Q: An aspartate on a loop of bacterial arsenate reductase, the target here, sits against a nanobody tyrosine, lysine and phenylalanine. How do substitutions in the nanobody change this interface?
The target sequence: MALTFYWYPKCGTCRKAKKWLDEHEIAYEAVHIVENPPSKAQLKDYYEKSGLEIKKLFNTSGQKYRELGLKDKIPALSEDELLEMLASDGMLIKRPILAGDAFALFGFNEEDYEKNL
The starting nanobody: EVQLVESGGGQVETGGSLRLSCQASGSKVPNFIRAWFRQRPGKEREFVATIFGVYESQTYGSSVKGRFTISRDNAKSTVYLQMNSLKPEDTAVYYCYAFHDGRKSWGQGTQVTVSS

A: That aspartate is target D101. The site also includes the neighboring A102 and F103, the stretch around K49, and both ends of the target chain. Every structure and every gain, loss or tie described here is computed, not measured. Numbering runs sequentially along each chain, with no antibody scheme. Each design is compared with its parent, the best design up to then.

Q: What does F52L/Y55A/Y97R do, across CDR2 and CDR3?

A: It is predicted to bind much worse, with no reliable pose. In the parent, binder F52 rests on target F103 and N116, Y55 hydrogen-bonds to target E111 and touches K115, and Y97 hydrogen-bonds to target D101. All three rings go together, so none can be singled out.

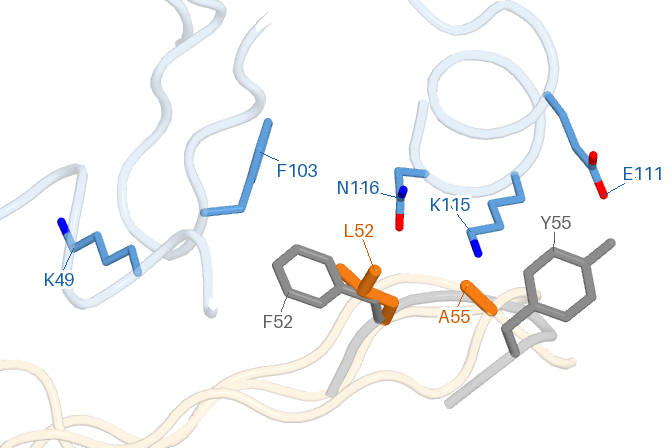
F52L and Y55A overlaid on the parent's pose near target F103, E111, K115 and N116, with old side chains gray, new ones orange and target residues blue. Dashes in these pictures mark polar contacts in a single prediction; the text follows the consensus of the predictions, so the two can differ.

Q: And G53I, in CDR2?

A: Predicted affinity is lower. The glycine only grazes target K115 and N116, and the isoleucine version cannot be placed with confidence. A branched side chain may crowd this spot or restrict the loop's backbone.

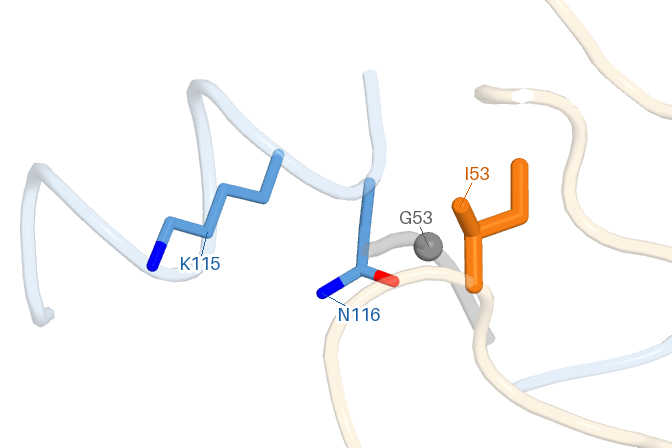
G53I beside target K115 and N116.

Q: What about T50F, also in CDR2?

A: The calculation strongly disfavors it and finds no dependable pose. Binder T50 lies against target A102 and hydrogen-bonds to its backbone. Phenylalanine cannot make that bond and needs much more room.

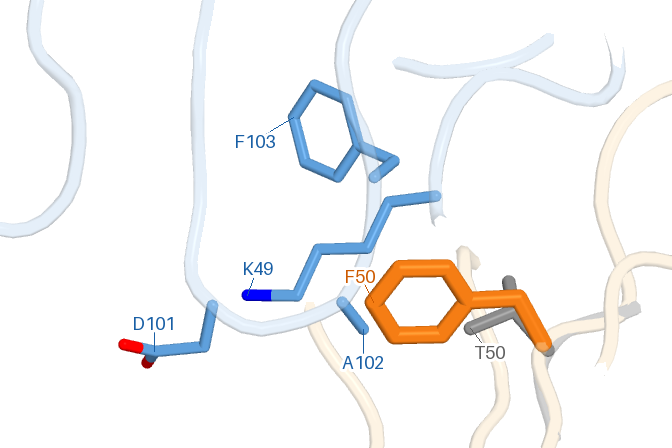
T50F overlaid on the parent's pose, with target K49, D101, A102 and F103.

Q: How does T50L compare with the parent?

A: It too is predicted to be very harmful, and its placement is uncertain. Leucine is smaller than phenylalanine, but still outgrows threonine and lacks a hydroxyl. Either the bulk or the missing bond to target A102 could explain both results.

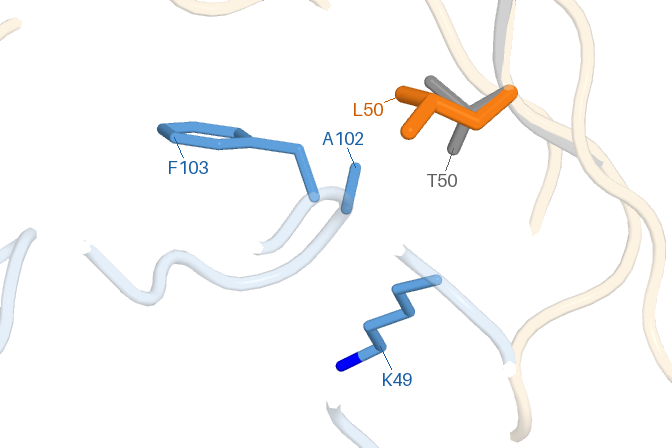
T50L overlaid on the parent's pose, near target K49, A102 and F103.

Q: What happens with D101L, in the binder's own CDR3?

A: This design is predicted to bind more tightly and becomes the parent. The backbone hydrogen bond to target L117 survives, and the new side chain now nestles against that leucine. A nonpolar group probably suits this neighbor better than a charged one. Binder K104 also gains a hydrogen bond to the backbone of target M1.

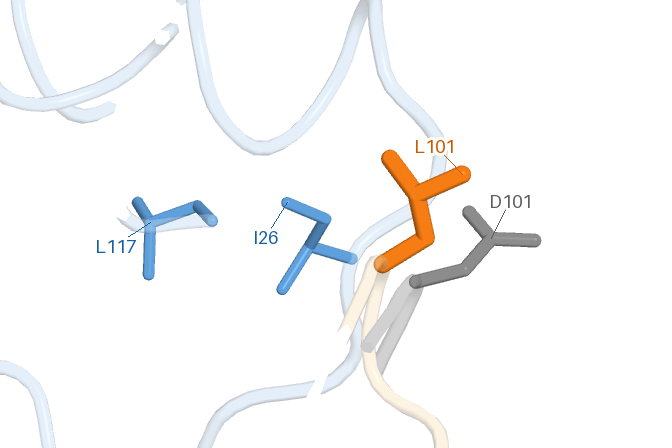
Binder D101L with target I26 and L117.

Q: Then I33Q/T50W/F52Y, in CDR1 and CDR2?

A: Predicted affinity is far lower, and no convincing pose emerges. Binder I33 and F52 both lean on target F103, and both become more polar, while tryptophan removes the hydroxyl that bonds to target A102. The earlier position 50 results make tryptophan a suspect, but its share is unknown.

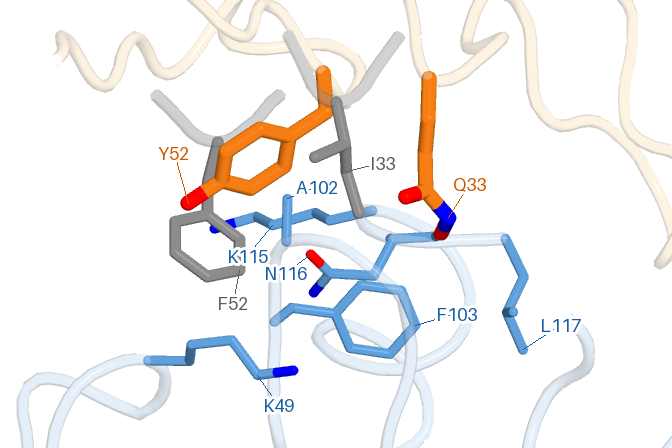
I33Q and F52Y among target K49, A102, F103, K115, N116 and L117.

Q: What of Y55T/H100R, in CDR2 and CDR3?

A: The calculation favors the pair, and both are carried forward. Binder Y55 lies against target K115, which threonine merely brushes. H100 grazes target L117, while the longer arginine also comes near E114 and K115, where its charge may suit the glutamate. Binder T59 gains a hydrogen bond to the backbone of target K49. Neither substitution can take the credit alone.

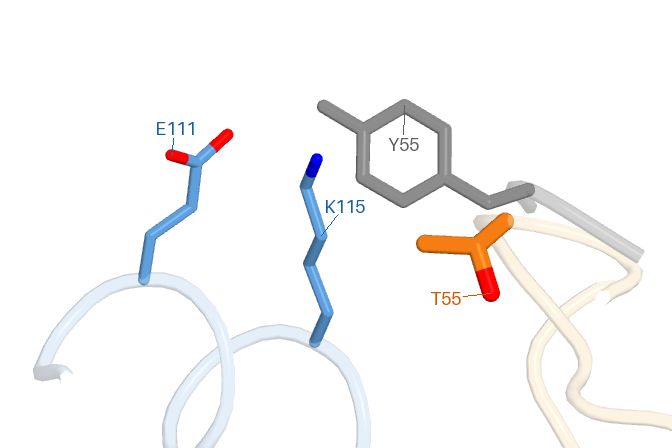
Y55T near target E111 and K115.

Q: How does K104D fare, in CDR3?

A: It is predicted to bind much more weakly. Binder K104 forms a salt bridge with target D101. Aspartate touches target M1 but brings a negative charge close to D101, plausibly turning attraction into repulsion. Binder F99 gains contact with target L117, but F52 leaves target N116, and the hydrogen bonds from binder T59 and S62 to target K49 and E48 disappear.

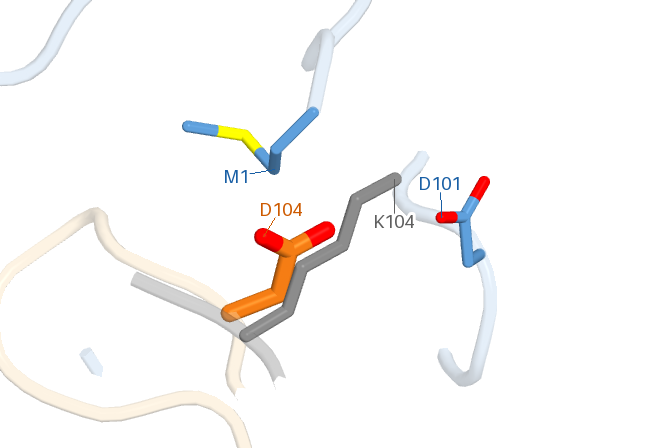
K104D with target M1 and D101.

Q: And combined with a CDR1 substitution, as F32K/K104D?

A: The combination is strongly disfavored by the calculation and has no trustworthy pose. Binder F32 has no lasting target contact to lose, whereas K104 gives up its salt bridge. K104D alone is already predicted to be very harmful, so this says little about K32.

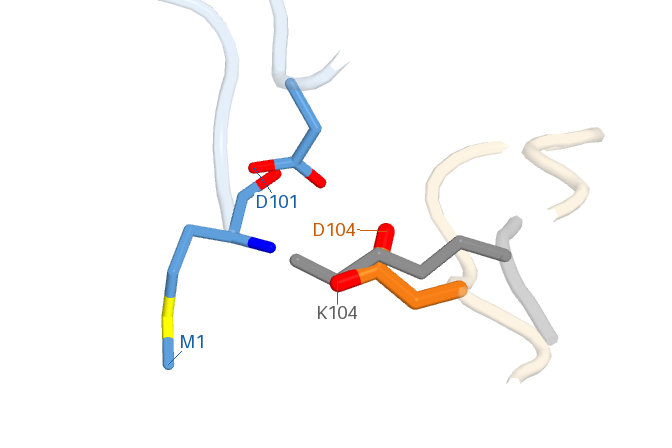
K104D overlaid on the parent's pose, beside target M1 and D101.

Q: What does T59I/Y97F do, in CDR2 and CDR3?

A: It is predicted to be very harmful, leaving the pose unresolved. Each substitution removes a hydroxyl. In the parent, binder T59 hydrogen-bonds to the backbone of target K49 and lies against K49 and G51, while Y97 bonds to target D101. Nonpolar replacements may leave those partners unsatisfied, though the two effects cannot be separated.

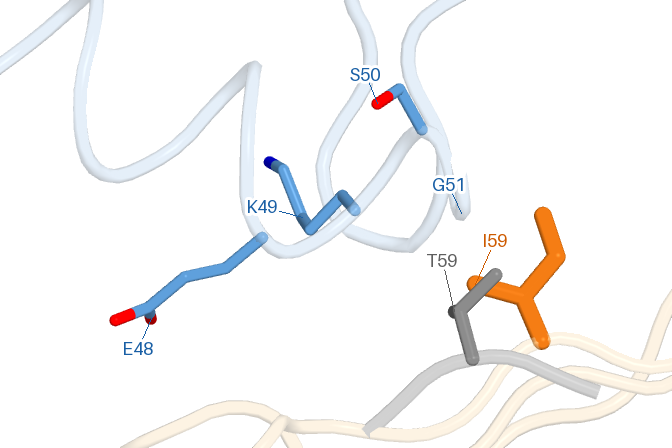
T59I beside target E48, K49, S50 and G51.

Q: And Y97H alone?

A: That design is predicted to bind worse. Tyrosine hydrogen-bonds to target D101 and presses against D101 and A102, but histidine hardly reaches either. It can form hydrogen bonds too, so the likely problem is its shorter reach.

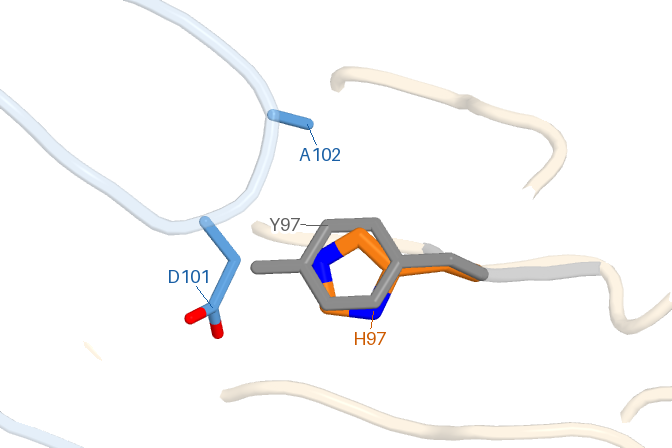
Y97H with target D101 and A102.

Q: What about F32K/E56G/S57Y, in CDR1 and CDR2?

A: It is predicted to be harmless but no improvement, so the parent stays. None of the three original residues holds a steady target contact. Binder K32 now hydrogen-bonds to the backbone of target E114 and touches N116 and L117, and Y57 lies on target G51 and bonds to its backbone. G56 stays out of contact. The contacts do not explain the tie, although glycine might add costly flexibility.

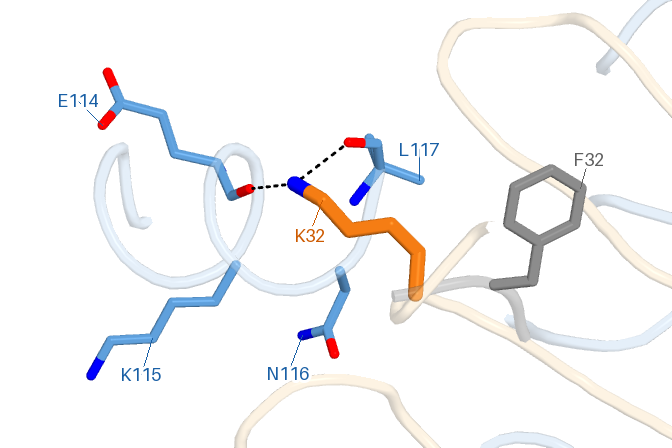
F32K near target E114, K115, N116 and L117.

Q: How does R100F do, in CDR3?

A: Predicted affinity is much lower. Arginine only skims target E114, K115 and L117, and phenylalanine keeps no steady contact at all. Binder L101 also stops resting on target L117, and T59 loses its bond to target K49. The arginine may help seat the nanobody more than its light contacts suggest.

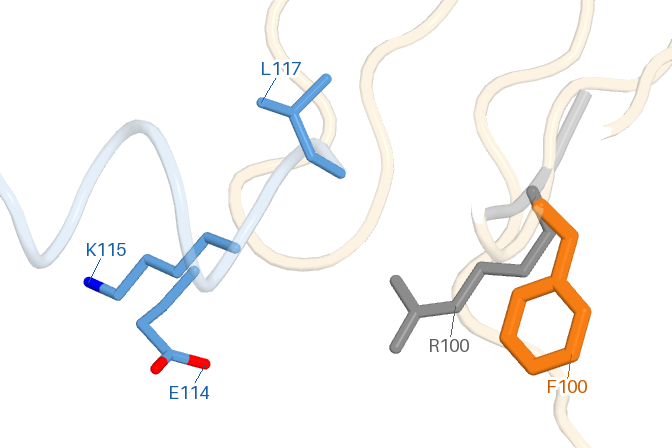
R100F with target E114, K115 and L117.

Q: And N31A/F32K/S57Y, in CDR1 and CDR2?

A: This set is predicted to be helpful and becomes the parent. Binder K32 again bonds to the backbone of target E114 and touches N116, and Y57 bonds to the backbone of target G51. Both side chains reach partners their predecessors do not. A31 gives up the asparagine's faint contact with target K115, and binder F52 leaves target F103. Since F32K/S57Y also appears in the tied design, the difference seems to lie in adding N31A, keeping E56, or both.

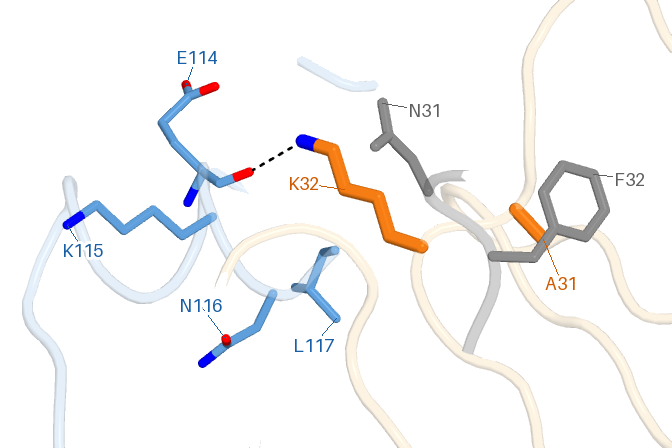
F32K and N31A near target E114, K115, N116 and L117.

Q: What happens with K32P/K104D, in CDR1 and CDR3?

A: It is predicted to bind far more weakly. Proline touches target N116 and L117 but loses the lysine's hydrogen bond to E114, and binder D104 again places like charge by target D101. Binder Y97 loses its bond to that aspartate, while R100 and L101 lose theirs to the backbone of target L117. Given the earlier K104D results, proline's own effect is unclear.

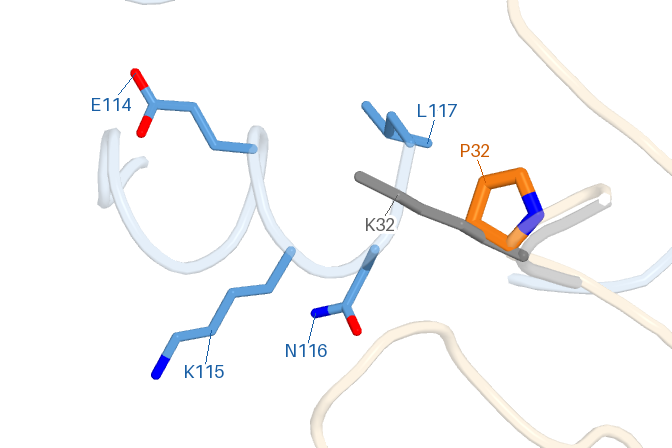
K32P beside target E114, K115, N116 and L117.

Q: And I33Q/Y97N, in CDR1 and CDR3?

A: The calculation strongly disfavors it, with no credible pose. Glutamine puts a polar group where binder I33 meets the ring of target F103, and asparagine is probably too short to replace Y97 at target D101. Either or both could be responsible.

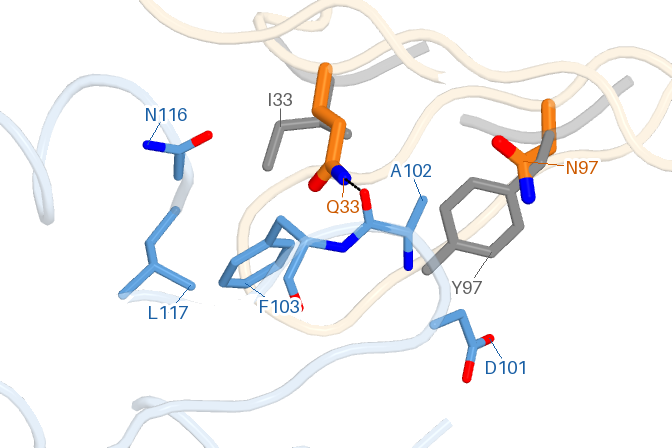
I33Q and Y97N with target D101, A102, F103, N116 and L117.

Q: Which design is best overall?

A: The one carrying N31A/F32K/Y55T/S57Y/H100R/D101L. It is predicted to bind far better than the starting nanobody, and its interface is modelled with confidence.
Its sequence: EVQLVESGGGQVETGGSLRLSCQASGSKVPAKIRAWFRQRPGKEREFVATIFGVTEYQTYGSSVKGRFTISRDNAKSTVYLQMNSLKPEDTAVYYCYAFRLGRKSWGQGTQVTVSS

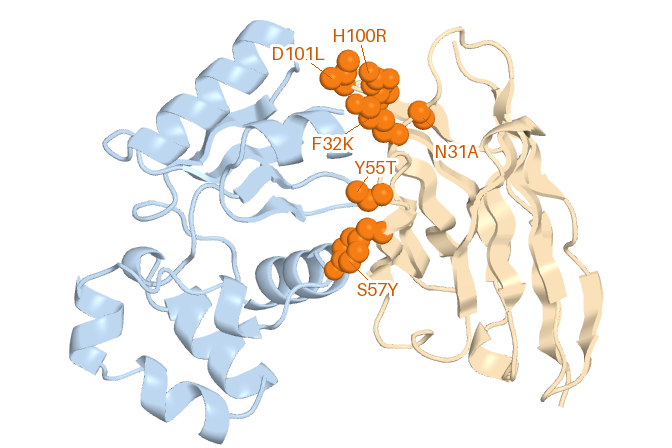
The whole final complex, with the target pale blue, the binder pale orange and side chains that differ from the start as orange spheres.

Q: What does this target want from a binder?

A: Around target D101, the predictions favor a positive charge at binder 104 and a long hydrogen-bonding side chain at 97, as lysine and tyrosine provide. At 50 they favor a small residue with a hydroxyl for the backbone of target A102.

Nonpolar contacts surround these bonds. Binder L101 meets target I26 and L117, I33 and F99 cover target F103, and framework residues F37 and F47 rest on target A102 and K49, although F37, F47 and F99 are never varied. The favored design also reaches exposed target backbone with polar side chains: K32 to E114, Y57 to G51, T59 to K49 and R100 to L117. Support for most of these comes from combined substitutions.

The predictions argue against negative charge at binder 104, large nonpolar residues at 50, isoleucine at 53, phenylalanine at 100 and replacing the tyrosine at 97.